A binder for this site on a bacterial glycosyltransferase faces a mixed chemical problem. The target's strands present greasy side chains, while the neighbouring loops offer polar groups and exposed backbone. Covering the first kind of surface releases water, but covering the second is costly unless the lost hydrogen bonds are replaced.

Target sequence: MSNQVAAVVVTYNRKAILCQCLAAIHGQTRRPDRIIIMDNGSADGTYEELAAQGLLTADTVFVRFPRTGAPPGPSGRA

The starting design, a 76-residue minibinder: SILRILPVKPKDYKELFRNIKEAVDEFVEKLPKEQRKRVRKMLRKLYKRLRKAIDKGDYEEIRRVVAEILIYVFNL

Every structure and outcome here comes from a predictive model, and no binding was measured. Substitutions are always in the binder. Each mutant is built from and compared with the baseline, the best design so far.

## Mutant 1

Problem: Y13 hydrogen-bonds to the backbone at target P66 and P71, and F74 rests against target R34. What does Y13F/F74L do?

Solution: The mutant ranks better and becomes the baseline. F13 lies against target F65, P66 and T68, while L74 reaches I36 and V61 as well as R34. Broader nonpolar contact may outweigh the lost hydrogen bonds, including one from binder K9 to target G41, though neither substitution is tested alone.

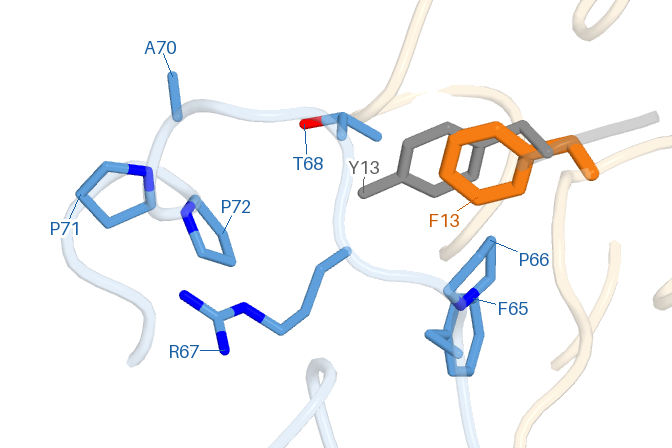
Y13F near target F65, P66 and T68, with the old side chain gray, the new one orange and target residues blue. The close-ups each come from a single predicted structure, whose polar contacts are dashed; the description keeps to bonds found in a majority of the models.

## Mutant 2

Problem: In the binder's third helix, Y59 touches target T68 and R63 touches target F65. How does Y59R/R63M fare?

Solution: It is superior by the score, and both substitutions are kept. R59 hydrogen-bonds to target N40 and to the backbone of N40 and P66, while M63 spreads across M38, N40 and F65. The pair plausibly matches the site, with hydrogen-bond donors facing the loops and a flexible, uncharged chain facing the strands.

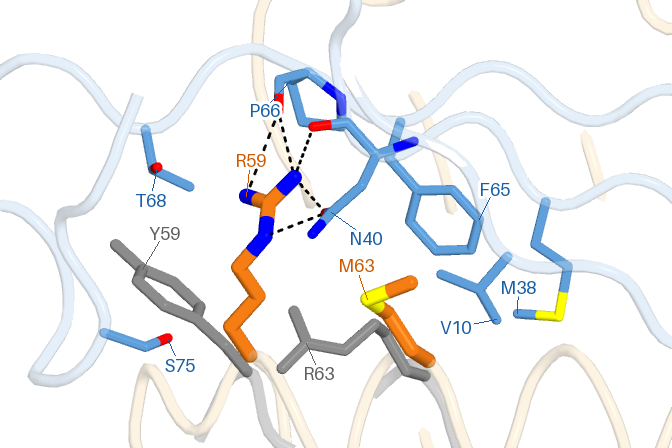
Y59R/R63M with target M38, N40, F65 and P66.

## Mutant 3

Problem: In the binder's opening loop, R4 grazes target L56, T60 and V61, and P7 grazes target R64. What follows from R4V/P7D?

Solution: The mutant ranks far worse, and the model cannot place it reliably. Such light contacts explain little, though proline's rigidity may help shape the loop.

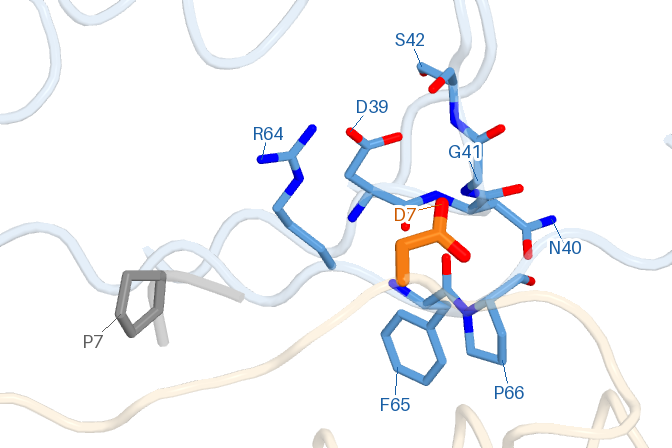
P7D overlaid on the baseline pose, near target R64 and F65.

## Mutant 4

Problem: D12 brushes target P66, and D58 has no lasting target contact. What is the effect of D12L/D58R?

Solution: This is a much poorer predicted binder, with no dependable pose. Removing both acids makes the binder more positive, which might suit a site bearing arginines badly, but the contacts give no clear cause.

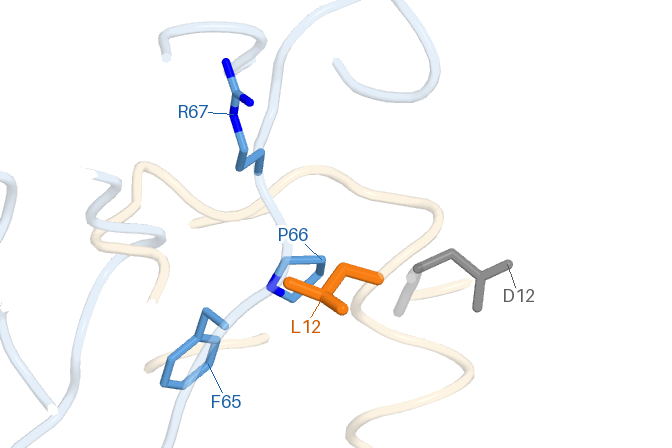
D12L overlaid on the baseline pose, beside target P66 and R67.

## Mutant 5

Problem: R4 lightly meets the target around T60, while L16, in the first helix, sits against target F65 and P66. How does R4N/L16F compare?

Solution: It is inferior by the score. N4 makes no stable contact, F16 adds target V63, and the pose shifts, bringing binder I62 against target F65. The larger ring may nudge the binder out of place, so extra contacts need not mean a better fit.

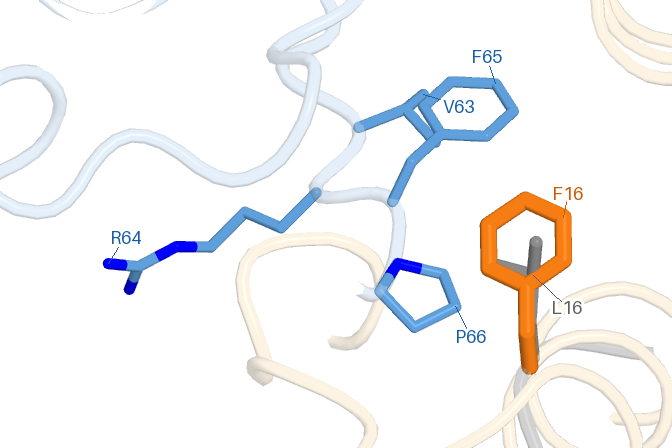
L16F with target V63, F65 and P66.

## Mutant 6

Problem: L6 skims target F62 and R64, D58 lacks a regular partner, and V66 touches target F65. What happens with L6F/D58L/V66Y?

Solution: The mutant ranks much worse, and its position on the target is uncertain. Tyrosine may be too bulky for the space valine fills, although the other substitutions could equally be responsible.

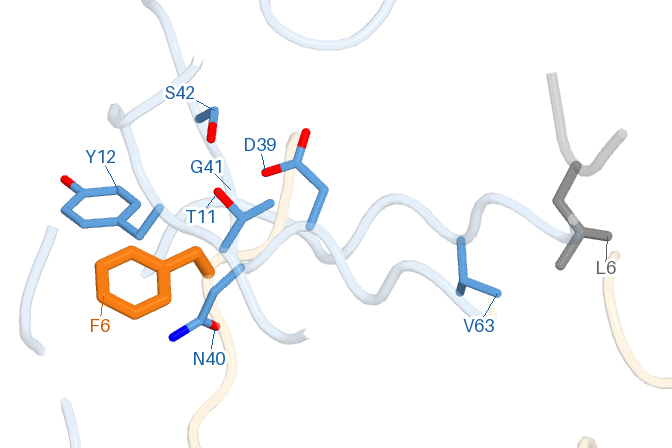
L6F overlaid on the baseline pose, near target N40, G41 and V63.

## Mutant 7

Problem: R59 hydrogen-bonds to target N40 and P66, and M63 covers target M38, N40 and F65. Where does R59L/M63V rank?

Solution: Far worse than the baseline, with no trustworthy complex. Leucine's side chain cannot donate hydrogen bonds and valine lacks methionine's reach, so both sets of contacts probably suffer.

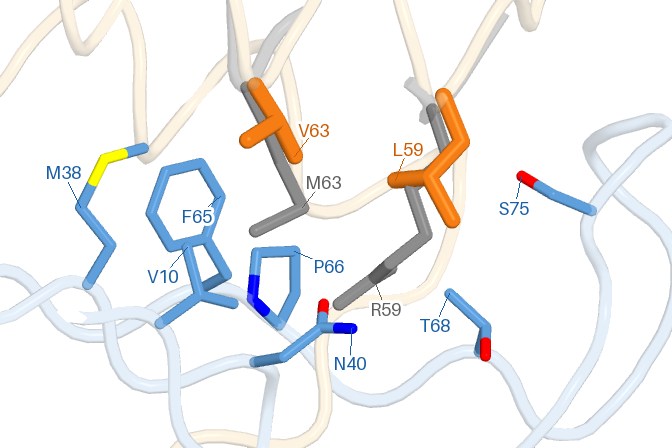
R59L/M63V overlaid on the baseline pose, with target M38, N40 and F65.

## Mutant 8

Problem: K9 lies along target G41 and R64, and R59 bonds to target N40 and P66. What does K9E/R59M bring?

Solution: It is greatly inferior by the score and finds no convincing pose. Glutamate might be expected to suit target R64, but any such benefit fails to rescue the pair. Methionine keeps much of arginine's length without its hydrogen-bonding tip, a likely cost.

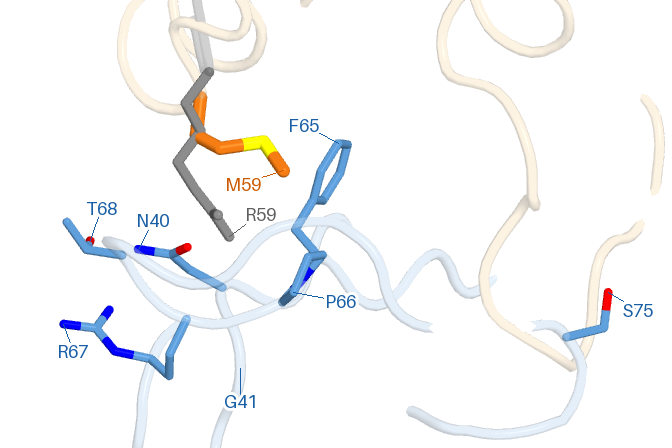
R59M with target N40, P66 and T68.

## Mutant 9

Problem: L3 just reaches target V61, G57 has no persistent contact, and R59 bonds to target N40 and P66. How does L3I/G57W/R59S perform?

Solution: The result is a far poorer predicted binder whose placement is unresolved. Serine is polar but probably too short to replace arginine. Tryptophan may also strain the binder's loop, since glycine allows backbone angles that other residues resist.

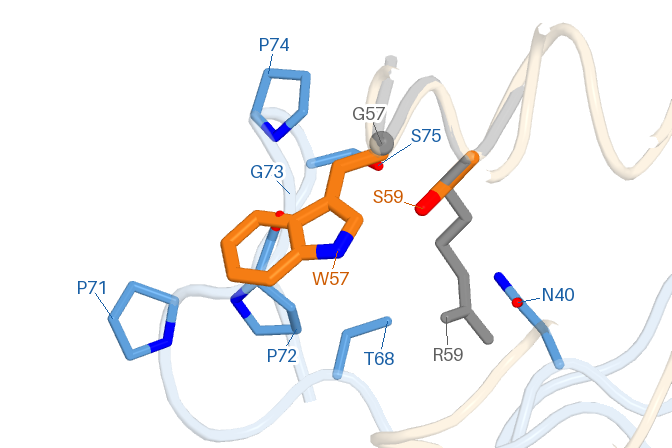
R59S/G57W overlaid on the baseline pose, near target N40, T68 and P72.

## Mutant 10

Problem: L6 grazes target F62 and R64, while L70, in the third helix, contacts target I36 and V61. What comes of L6V/L70I?

Solution: The mutant ranks about level, and the baseline stays. V6 has no lasting contact, I70 adds target V63 to its partners, and binder P10 regains target F65. Both positions appear to tolerate these similar aliphatic side chains, unless a gain and a loss cancel.

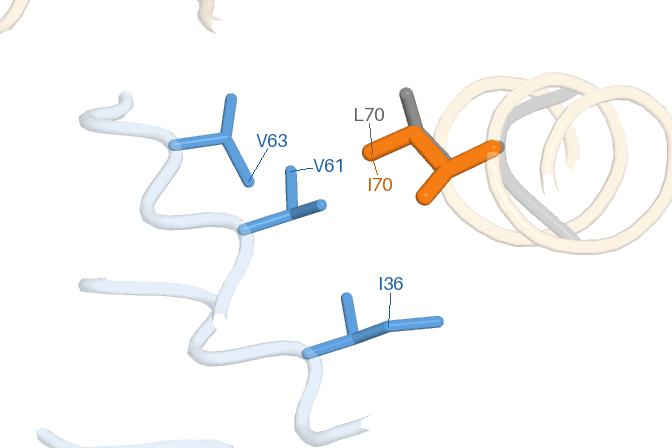
L70I with target I36, V61 and V63.

## Mutant 11

Problem: I2 has no regular target contact, L3 brushes target V61, and A67 touches target M38. What does I2N/L3F/A67L do?

Solution: It is a better predicted binder and becomes the baseline. N2 stays free, F3 settles against target V61, and L67 spans target V8, I36 and M38. The larger side chains likely cover hydrophobic strand surface left open before, though their separate contributions are unknown.

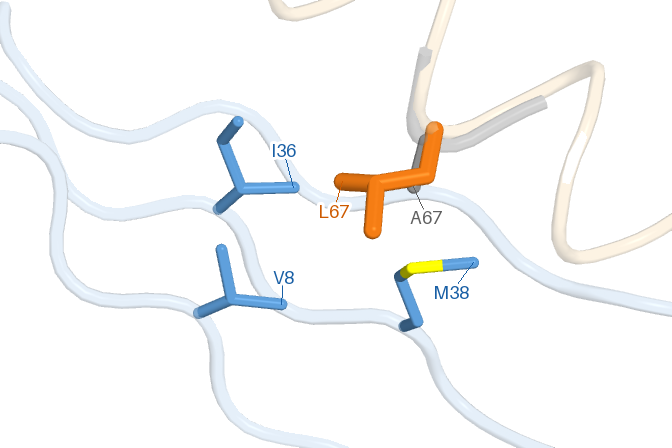
A67L with target V8, I36 and M38.

## Mutant 12

Problem: D12 skims target P66, V66 meets target F65, and L74 contacts target R34, I36 and V61. How does D12L/V66I/L74D compare?

Solution: It ranks far worse, with no reliable placement. Aspartate could in principle pair with target R34, but would also put a charge against greasy I36 and V61. D12L, shared with mutant 4, is another suspect.

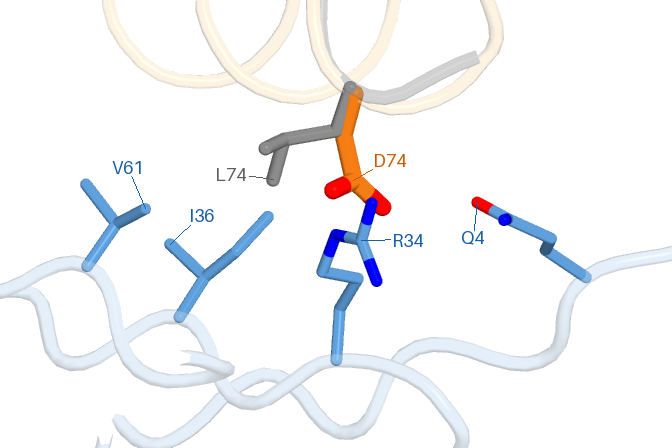
L74D overlaid on the baseline pose, with target R34, I36 and V61.

## Mutant 13

Problem: S1 grazes target R34 and A58, and F13 rests on target P66. K9 touches target G41 and R64 and bonds to the S42 backbone, close to the like charge of R67. What follows from S1D/K9I/F13P?

Solution: The mutant is much inferior by the score, and its pose is indeterminate. Isoleucine removes the repulsion, but also lysine's hydrogen-bonding amine. Proline gives up the aromatic contact and may alter the start of the first helix.

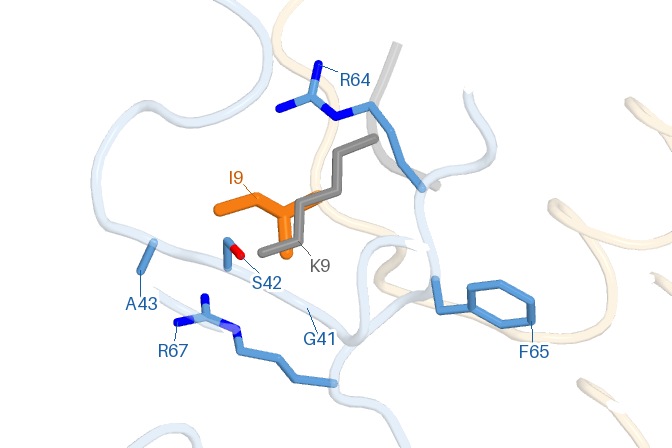
K9I overlaid on the baseline pose, near target G41, S42, R64 and R67.

## Mutant 14

Problem: R59 bonds to target N40 and P66, and L67 covers target V8, I36 and M38. What is the effect of R59S/L67I?

Solution: Predicted binding is far poorer, with no credible complex. R59S again removes arginine's reach. Isoleucine branches closer to the backbone than leucine and may fit the helix less well, but it could be harmless here.

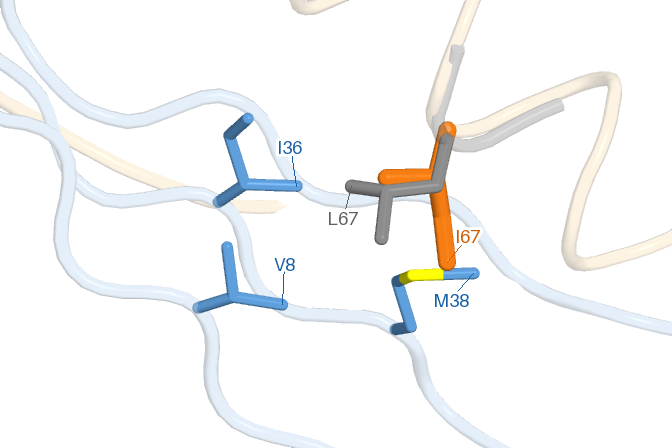
L67I overlaid on the baseline pose, with target V8, I36 and M38.

## Mutant 15

Problem: R4 lightly touches target A58, and K11 lightly touches target P66. How does R4K/K11L fare?

Solution: It ranks much worse, and the model cannot settle on a pose. The contacts do not explain so large a drop. Every mutant that replaces R4 has lost ground, but each carries a second substitution.

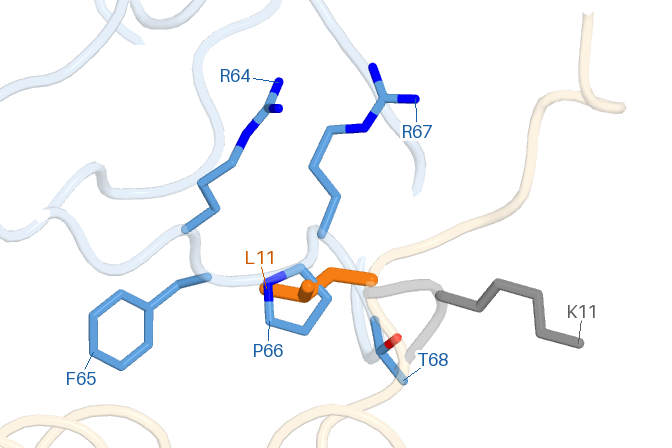
K11L overlaid on the baseline pose, near target P66 and R67.

## Mutant 16

Problem: K9 bonds to the backbone of target S42 near R67, and R59 bonds to target N40 and P66. What happens with K9Q/R59L?

Solution: By the score it is far inferior, without a dependable pose. Glutamine can still donate hydrogen bonds and avoids the repulsion, so the loss of R59 seems the likelier cause, though K9Q cannot be cleared.

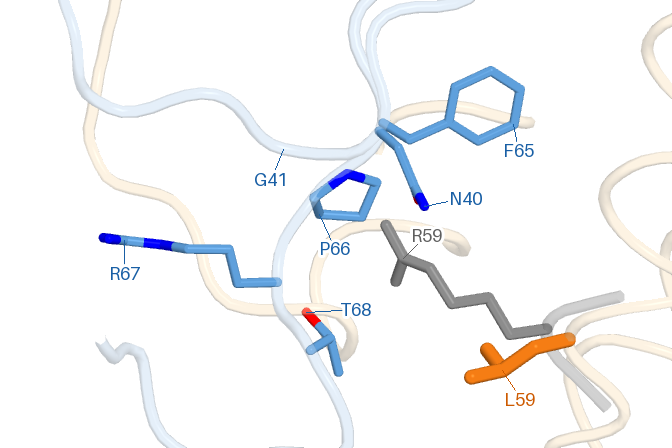
R59L overlaid on the baseline pose, with target N40, P66 and T68.

## Mutant 17

Problem: F13 touches target P66, R59 bonds to target N40 and P66, and M63 lies across target M38, N40 and F65. Where does F13M/R59K/M63P rank?

Solution: It ranks far worse and cannot be placed with confidence. Proline within the third helix would break backbone hydrogen bonding and probably distort the binding face. That leaves open whether lysine could stand in for arginine.

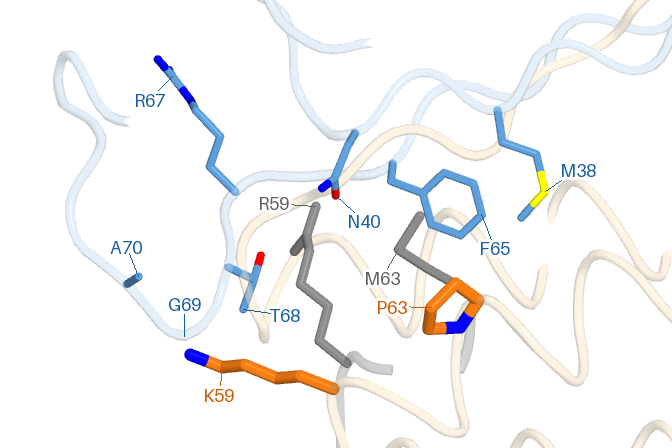
R59K/M63P overlaid on the baseline pose, with target M38, N40 and F65.

## Mutant 18

Problem: L67 contacts target V8, I36 and M38, and L70 contacts target I36 and V61. What does L67V/L70N bring?

Solution: It is a much poorer predicted binder, with an uncertain pose. Asparagine would bring a polar amide onto a surface with no side chain to satisfy it. Valine's shortness is an unlikely explanation by itself, since earlier designs dock with alanine there.

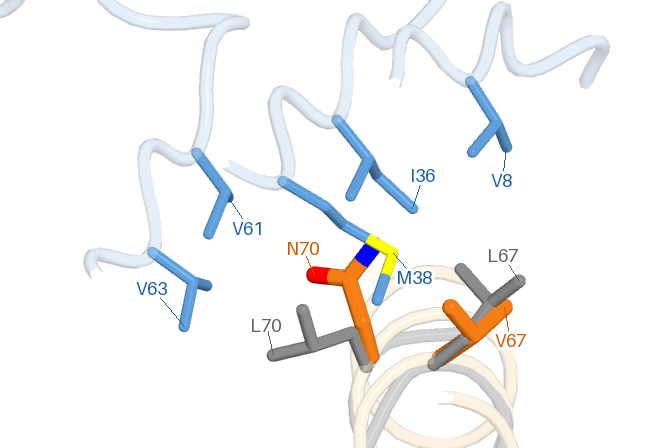
L67V/L70N overlaid on the baseline pose, with target V8, I36, M38 and V61.

## What this target wants

The best design overall is mutant 11, which carries I2N/L3F/Y13F/Y59R/R63M/A67L/F74L. It ranks far better than the start and has a confidently predicted interface.

Final sequence: SNFRILPVKPKDFKELFRNIKEAVDEFVEKLPKEQRKRVRKMLRKLYKRLRKAIDKGDREEIMRVVLEILIYVLNL

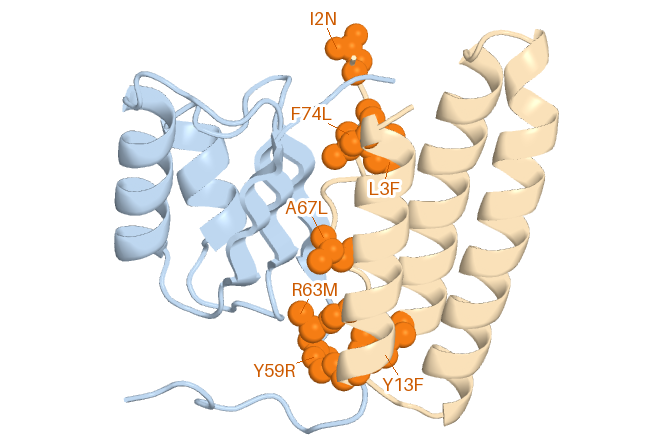
The final complex, with the target pale blue, the binder pale orange and side chains that differ from the start as orange spheres.

The predictions favor a nonpolar face on the binder's third helix. Methionine at 63, valine at 66 and leucines at 67, 70 and 74 together cover target V8, I36, M38, V61 and F65, with isoleucine apparently acceptable at 70. Binder F3 adds cover at target V61, while F13 and L16 hold the region around target F65 and P66.

At the polar edge, they favor arginine at 59, bonding to target N40 and the P66 backbone. Tyrosine there still allows docking, but every mutant that replaces the arginine ranks far worse, always alongside other substitutions. Binder P7, K9 and P10 line target R64, and K9 also bonds to the backbone of target S42.

The predictions argue against polar or charged groups on the greasy strands, proline within the binding helix, and aromatic bulk at 16 or 66, although these lessons are inferred from combined substitutions. They also counsel care with lightly touching residues such as binder R4, K11 and D12, since a sparse contact does not guarantee that a position is free to change.